# Minibinder variants against a bacterial ChsH2 C-terminal OB-fold domain-containing protein

Target sequence: MKMELNIYAYKCKRCGHIHYPYKTICKNCGENDHNEFDIVPLPKKGKLLTYTTLYNPPSDYEVPTLALGIVELEGGHRITGQLNIKNPKIGMNVEGKVEVVRKEAYNKHLGMVFYQA

Starting binder sequence: GLRDDFYLDMDIRKFKKNKIVSATFVDEKGNTYDLEGVRDKGNVVIFKDKDVTVIVHFIFLNQ

Modelled complex:
């Protein structure tokens, strides 16, 4: 039984490059056979590259503003996640947690939330 | 121009009706932009000015 939540990515068996979300062709080496990818936990440590704050986001997030960042994860892949960081700075080291980020009726949706590392 | 794409698991139908979503954006050099969003057809909101385009994609992830 796992005690921590993960989002999963696709690792190319040929070159080791990690993809998220799903891609049909490895960006690094050109591998295009879906059987040549492993499912791995998405890395959680990275560097904040850019960020945006949305005002009046969708109501199922139940917040007046929603901070998003593009993070370069260990392994070089970039993803979007939410930010829970009071004073974000470009280049800041961040560490993600997989948390419930929105609720729709009785459904809870998981997403990556980055904190200052 | 500068363009960044953000991907979010959101239900676009939950945006407040008749409101323009606004955003601030900070690029990789630390420059700050105040942007107004225009809800496009489909699953995106585009925030732009003369020099910058920020696109937020709403992706329905299958549970």
């Amino acid at each position: 039984m796992k005690m921590e939540l993960n989002i999963y990515a696709y690792k190319c068996k040929r070159c080791g490059h990690i993809h998220y979300p799903y891609k049909t062709i490895c960006k690094n080496c050109g591998e295009n056979d879906h059987n040549e990818f492993d499912i791995v936990p998405l890395p959680k440590k990275g560097k904040l590259l850019t960020y945006t704050t949305l005002y009046n986001p969708p109501s199922d997030y139940e917040v007046p503003t929603l901070a998003l960042g593009i993070v370069e994860l260990e392994g070089g892949h970039r993803i979007t996640g939410q930010l829970n960081i009071k004073n974000p700075k470009i280049g800041m080291n961040v560490e993600g947690k997989v948390e419930v980020v929105r609720k729709e009726a009785y459904n809870k949706h998981l997403g990556m939330v980055f904190y200052q590392a | 121009g500068l363009r960044d794409d953000f991907y979010l698991d959101m239900d676009i139908r939950k945006f407040k009706k008749n409101k323009i979503v606004s955003a601030t954006f900070v690029d990789e050099k630390g420059n700050t932009y105040d942007l107004e969003g225009v809800r496009d057809k489909g699953n995106v909101v585009i925030f732009k000015d003369k020099d910058v385009t920020v696109i937020v994609h709403f992706i329905f992830l299958n549970q």

All structures and binding outcomes here are computed predictions, with no experiment behind them.

## Around target L54, Y55 and I90

Trial 1 changes V to N at position 56, in the binder's fifth strand, where valine grazes target L54. The mutant is classed as reducing predicted affinity, and the starting design remains the parent sequence. No reliable bound arrangement emerges. Valine may support the binder's own hydrophobic packing, a job that suits polar asparagine poorly.

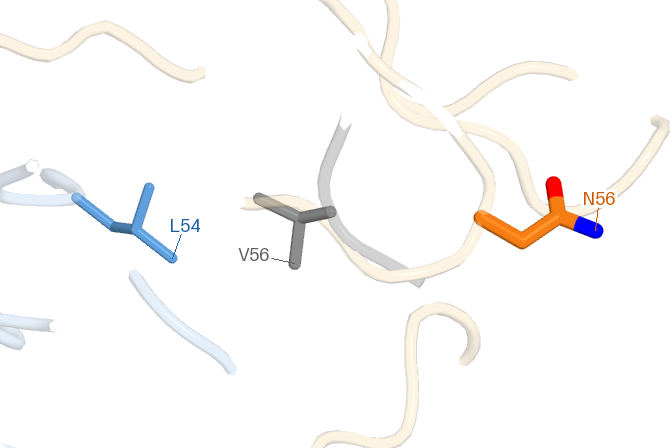
V to N at position 56, laid onto the parent's pose, with the old side chain gray, the new one orange and target L54 blue. Here and below, any dashes link polar atoms that lie close in one sampled model; some don't hold up in repeat predictions, and the text doesn't count them.

Trial 2 changes S to Y at position 22, in the second strand, whose backbone hydrogen bonds to that of target Y55. For this variant, predicted binding improves, and it becomes the parent sequence. The tyrosine keeps the bond and packs against Y55, plausibly covering surface that serine cannot reach. Elsewhere, binder L8 gains target L66, while binder K14 loses its backbone bond to target S59.

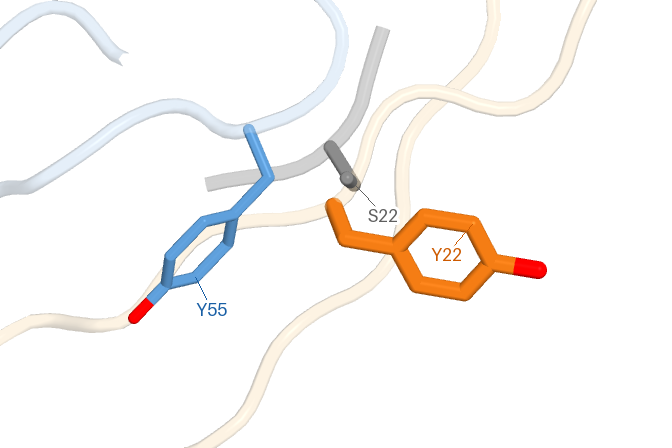
S to Y at position 22, beside target Y55.

Trial 3 concerns G to F at position 30, a third-strand glycine in marginal contact with target I90. The edit badly hurts predicted binding and is dropped. The binder can no longer be placed with confidence. The ring may not fit, or the fold may need backbone angles that only glycine adopts easily.

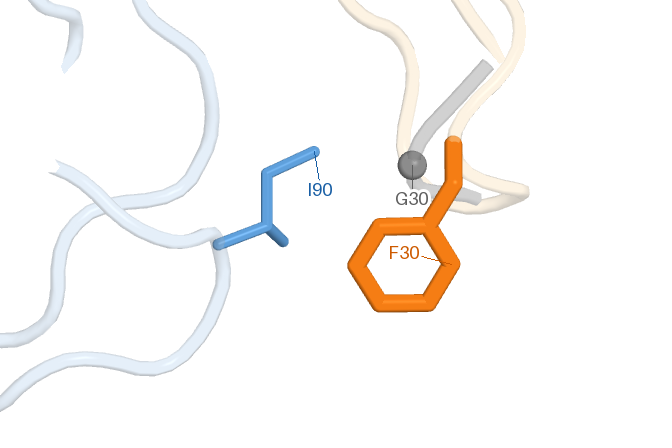
G to F at position 30, with target I90.

## Target R102 and the L54 patch

Trial 4 changes D to P at position 9, in the first strand, where aspartate makes a salt bridge and a backbone hydrogen bond with target R102. Modelled in the complex, the variant appears to be a weaker binder and is not kept. The backbone bond survives, but the salt bridge goes. Binder D4 and F25 gain target I70 and T50, respectively, and binder V56 leaves target L54. Losing the charge pair is the likely cost, and proline may also strain the strand.

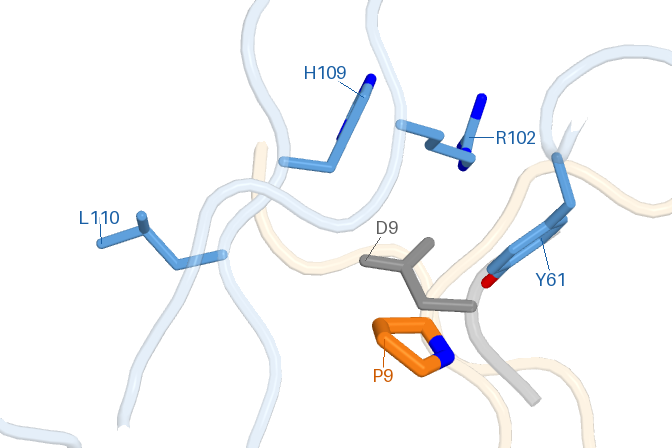
D to P at position 9, with target Y61, R102, H109 and L110.

Trial 5 changes V to A at position 56, which in the current parent rests against target L54. This edit is predicted to be highly detrimental, so valine stays. As with asparagine, there is no dependable pose. Both results suggest a need for valine's branched hydrophobic bulk and its preference for strands.

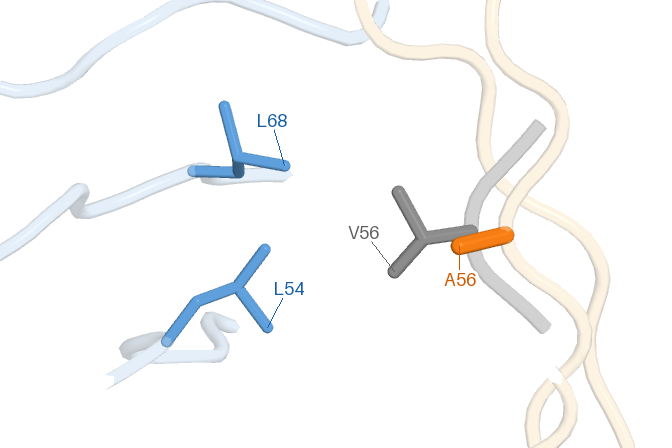
V to A at position 56, laid onto the parent's pose, with target L54 and L68.

Trial 6 changes F to M at position 47, a fourth-strand residue that also packs against target L54. The predicted classification is roughly affinity-neutral, and the parent sequence stands. Methionine still meets L54, so a flexible hydrophobic chain seems able to replace the ring. Binder M10 gains target R102 and binder Y22 adds a backbone bond to target N56, while binder V56 loses L54.

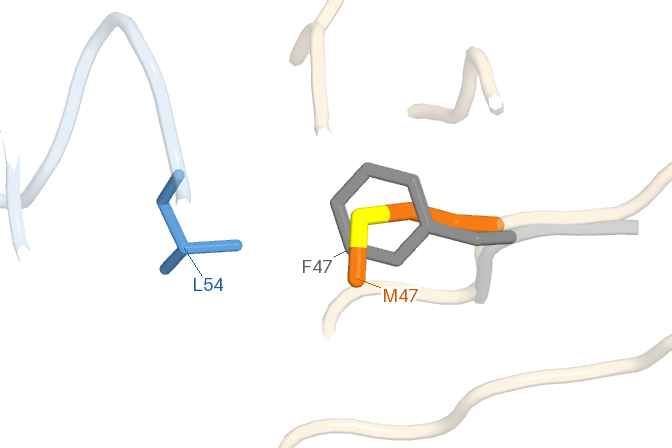
F to M at position 47, beside target L54.

## The binder's second strand

Trial 7 changes V to I at position 26. The valine pairs backbone to backbone with target Y51 and nestles against target Y51 and I90. Predicted binding deteriorates sharply for this variant, which is discarded. No convincing complex forms in the model. Isoleucine is only one carbon larger, so the space here is probably tight.

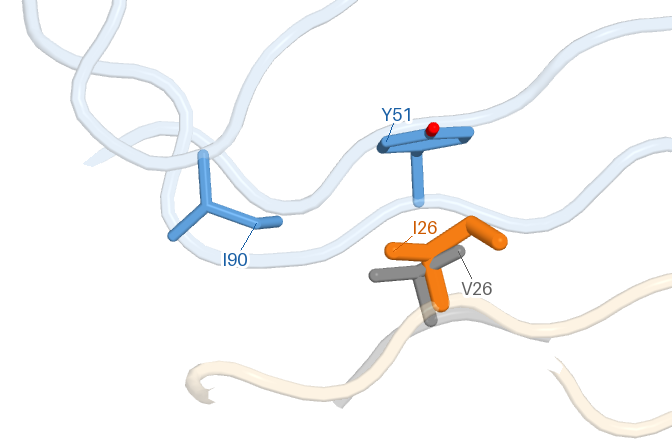
V to I at position 26, with target Y51 and I90.

Trial 8 takes up V to Y at position 21, where valine only brushes target Y55 and N56. The edit helps predicted binding and joins Y22 in the parent sequence. The ring packs against target L54 and N56, and its longer reach may explain the gain. Binder D4 picks up target I70, and binder D11 and K14 engage target Y61. In exchange, binder L8 and Y22 lose their packing with target L66 and Y55, respectively, and binder T24 loses its backbone bond to target T52.

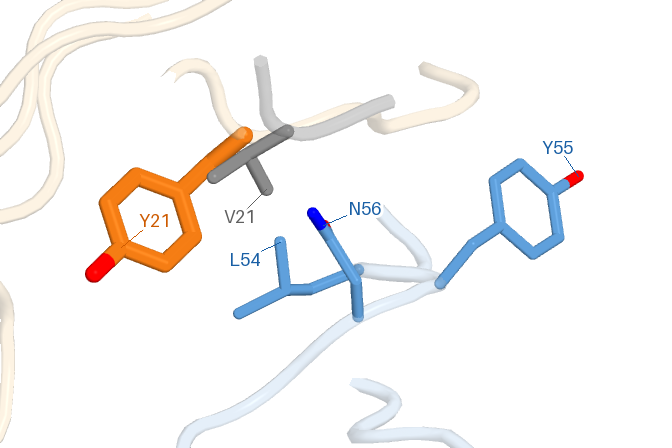
V to Y at position 21, with target L54, Y55 and N56.

## The binder's first strand and loops

Trial 9 changes L to G at position 8, where the first-strand leucine lies against target L68. The modelled variant looks like a much weaker binder, and leucine is retained. Glycine scarcely reaches L68, and neighbouring binder Y7 loses its backbone bond to target T80. Removing the side chain probably leaves a hydrophobic gap and loosens the strand.

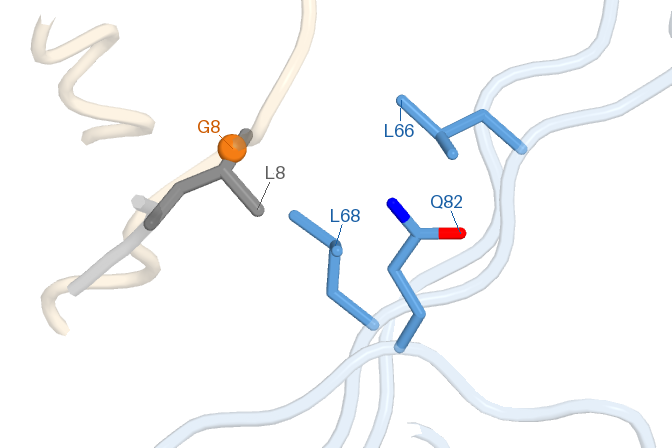
L to G at position 8, with target L66, L68 and Q82.

Trial 10 changes F to Y at position 15, a loop residue touching target L54, P58 and Y61. Applied to this binder, the edit is predicted to be beneficial, and it is carried forward with Y21 and Y22. The tyrosine keeps only P58. However, binder L8 gains target Y61 and L66, and the backbone bond to Y61 passes from binder D11 to D9, while binder K14 loses packing with target D60 and Y61. The hydroxyl may act indirectly, adjusting the loop so that the first strand sits better.

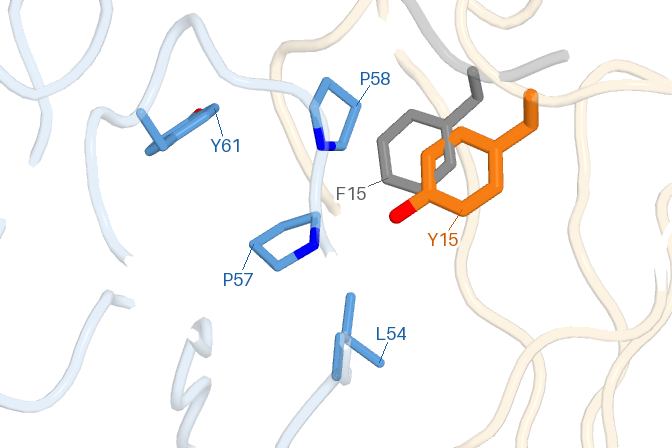
F to Y at position 15, with target L54, P57, P58 and Y61.

Trial 11 changes N to H at position 62, a loop residue that skims target H109. The mutant is classed as about neutral for computed affinity, leaving the parent sequence unchanged. Histidine finds no lasting target contact, which suggests that this position contributes little.

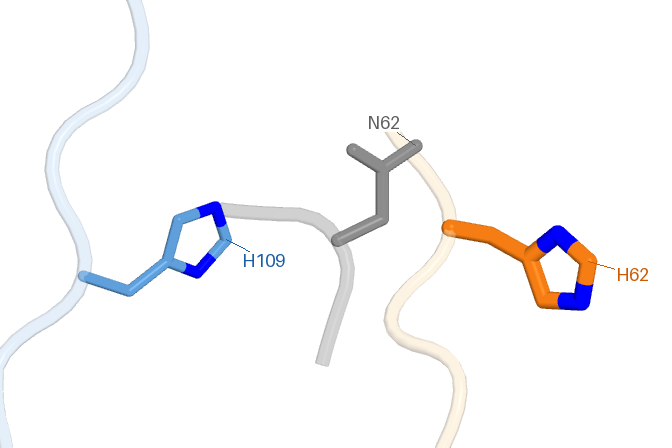
N to H at position 62, with target H109.

## The hydrophobic surfaces at target Y51 and L68

Trial 12 changes V to M at position 26, where valine touches target Y51 and I90 and bonds to the Y51 backbone. For this variant, binding is expected to deteriorate greatly, and valine stays. Methionine keeps its interactions with Y51 but loses I90, and the binder shifts. Binder L8 comes off target L68, and binder M10 off target D60. Together with the isoleucine result, this suggests that a larger side chain here disturbs how the whole binder sits.

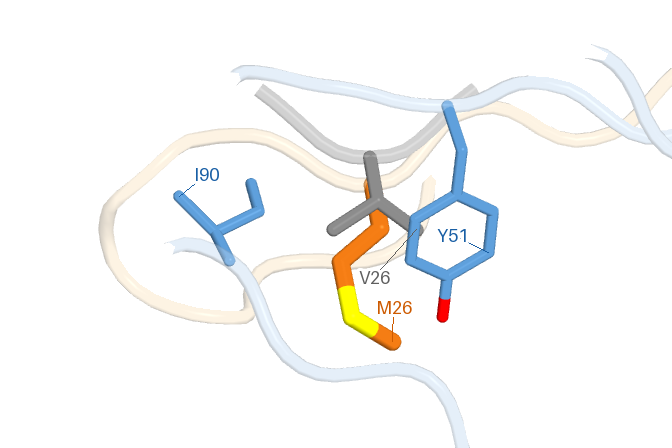
V to M at position 26, with target Y51 and I90.

Trial 13 turns to L to F at position 8, where leucine now contacts target Y61, L66 and L68. The edit hurts predicted binding and is not adopted. Phenylalanine keeps those partners and adds target Q82, and binder F60 reaches target R102. But binder D9 loses its backbone bond to R102, and binder M10 loses target D60 and R102. The ring may push its neighbours out of place, with leucine fitting better than either glycine or a bulkier aromatic.

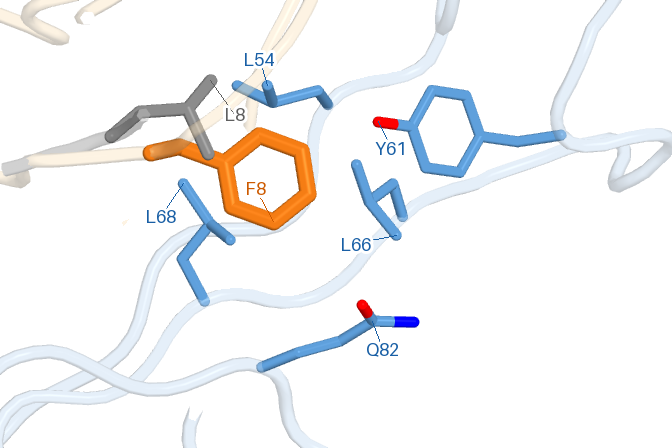
L to F at position 8, with target L54, Y61, L66, L68 and Q82.

## Near the binder's termini

Trial 14 changes F to Y at position 60, a loop residue in light contact with target R102. In the modelled complex, the variant seems much the same as a binder, so the parent sequence holds. Tyrosine only grazes target R102 and E104. Binder Y15 and Y21 gain contacts with target N56, and binder N62 hydrogen bonds to target H109, while binder K14 loses target P58. The contacts do not explain why these gains bring no clear benefit.

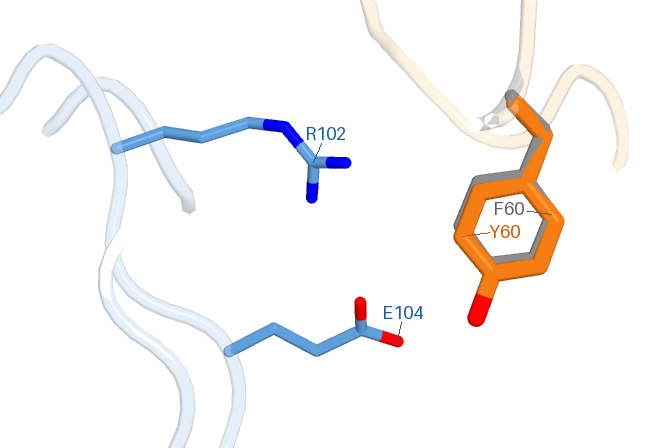
F to Y at position 60, with target R102 and E104.

Trial 15 changes D to L at position 4, where the first-strand aspartate leans on target I70. The edit is predicted to be detrimental and is left out. Leucine meets target T50 instead. Binder F25 loses T50, binder V26 loses its backbone bond to target Y51, and binder K14 leaves target P58, although binder Y22 gains a backbone bond to target N56. Leucine may compete with F25 for space and disturb the strand pairing.

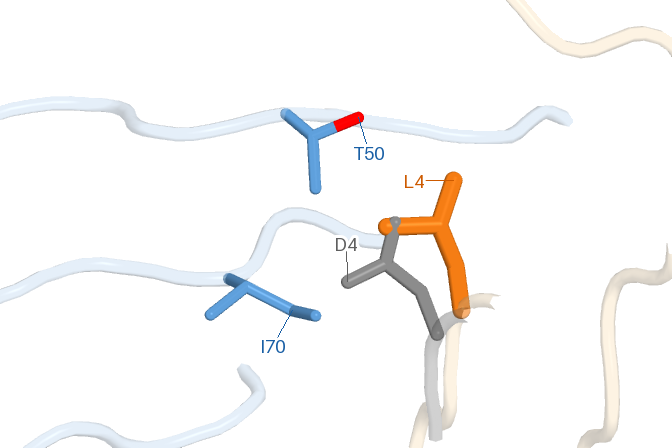
D to L at position 4, with target T50 and I70.

Trial 16 changes L to M at position 61, a loop residue without a persistent target contact. The predicted classification is essentially affinity-neutral, and the edit is not kept. Methionine finds no stable partner either, probably because the position lies outside the interface.

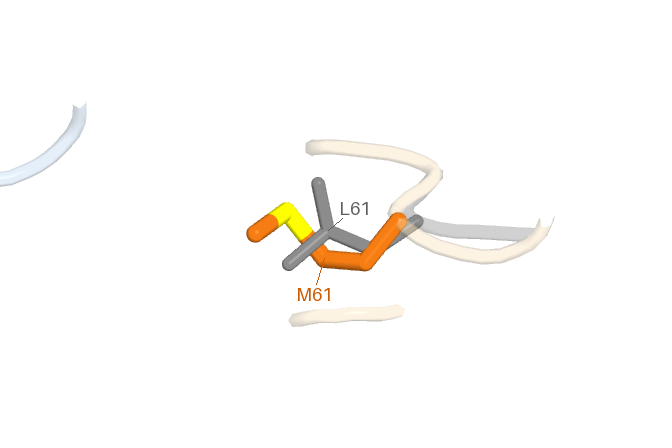
L to M at position 61, with no target residue near enough to be drawn.

## The whole interface

The best design combines S to Y at position 22, V to Y at position 21 and F to Y at position 15. It is predicted to bind far better than the start, with a confidently modelled interface.

Final binder sequence: GLRDDFYLDMDIRKYKKNKIYYATFVDEKGNTYDLEGVRDKGNVVIFKDKDVTVIVHFIFLNQ

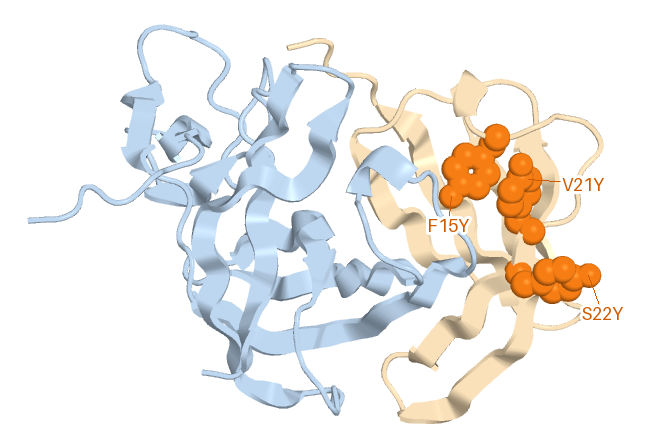
The final complex, with the target pale blue, the binder pale orange and the side chains that differ from the start as orange spheres.

The predictions favor a binder whose second strand pairs with the target's backbone, joining binder positions 22, 24 and 26 to target Y55, T53 and Y51. Hydrophobic packing accompanies this pairing: binder F6 covers the surface around target Y51, L68 and I70, while binder A23 and F47 meet target L54. Binder D9, K14 and E28 form salt bridges with target R102, D60 and R78, respectively, although only D9 is tested by an edit.

On the binder, tyrosine is favored at positions 15, 21 and 22. The benefit at 15 and 21 may be partly indirect, since Y15 touches only target P58 and Y21 has no steady target contact in the final model. Among the residues tried, the predictions prefer leucine at 8, valine at 26 and 56, glycine at 30, and aspartate at 4 and 9. Position 47 accepts methionine, and the edits at 60 to 62 make little difference.

The changes to avoid are enlarging binder positions 26 or 30, removing hydrophobic bulk at 8 or 56, and placing phenylalanine at 8, proline at 9 or leucine at 4. A larger side chain can touch more of the target and still lower predicted affinity, apparently when its neighbours lose their backbone bonds and packing.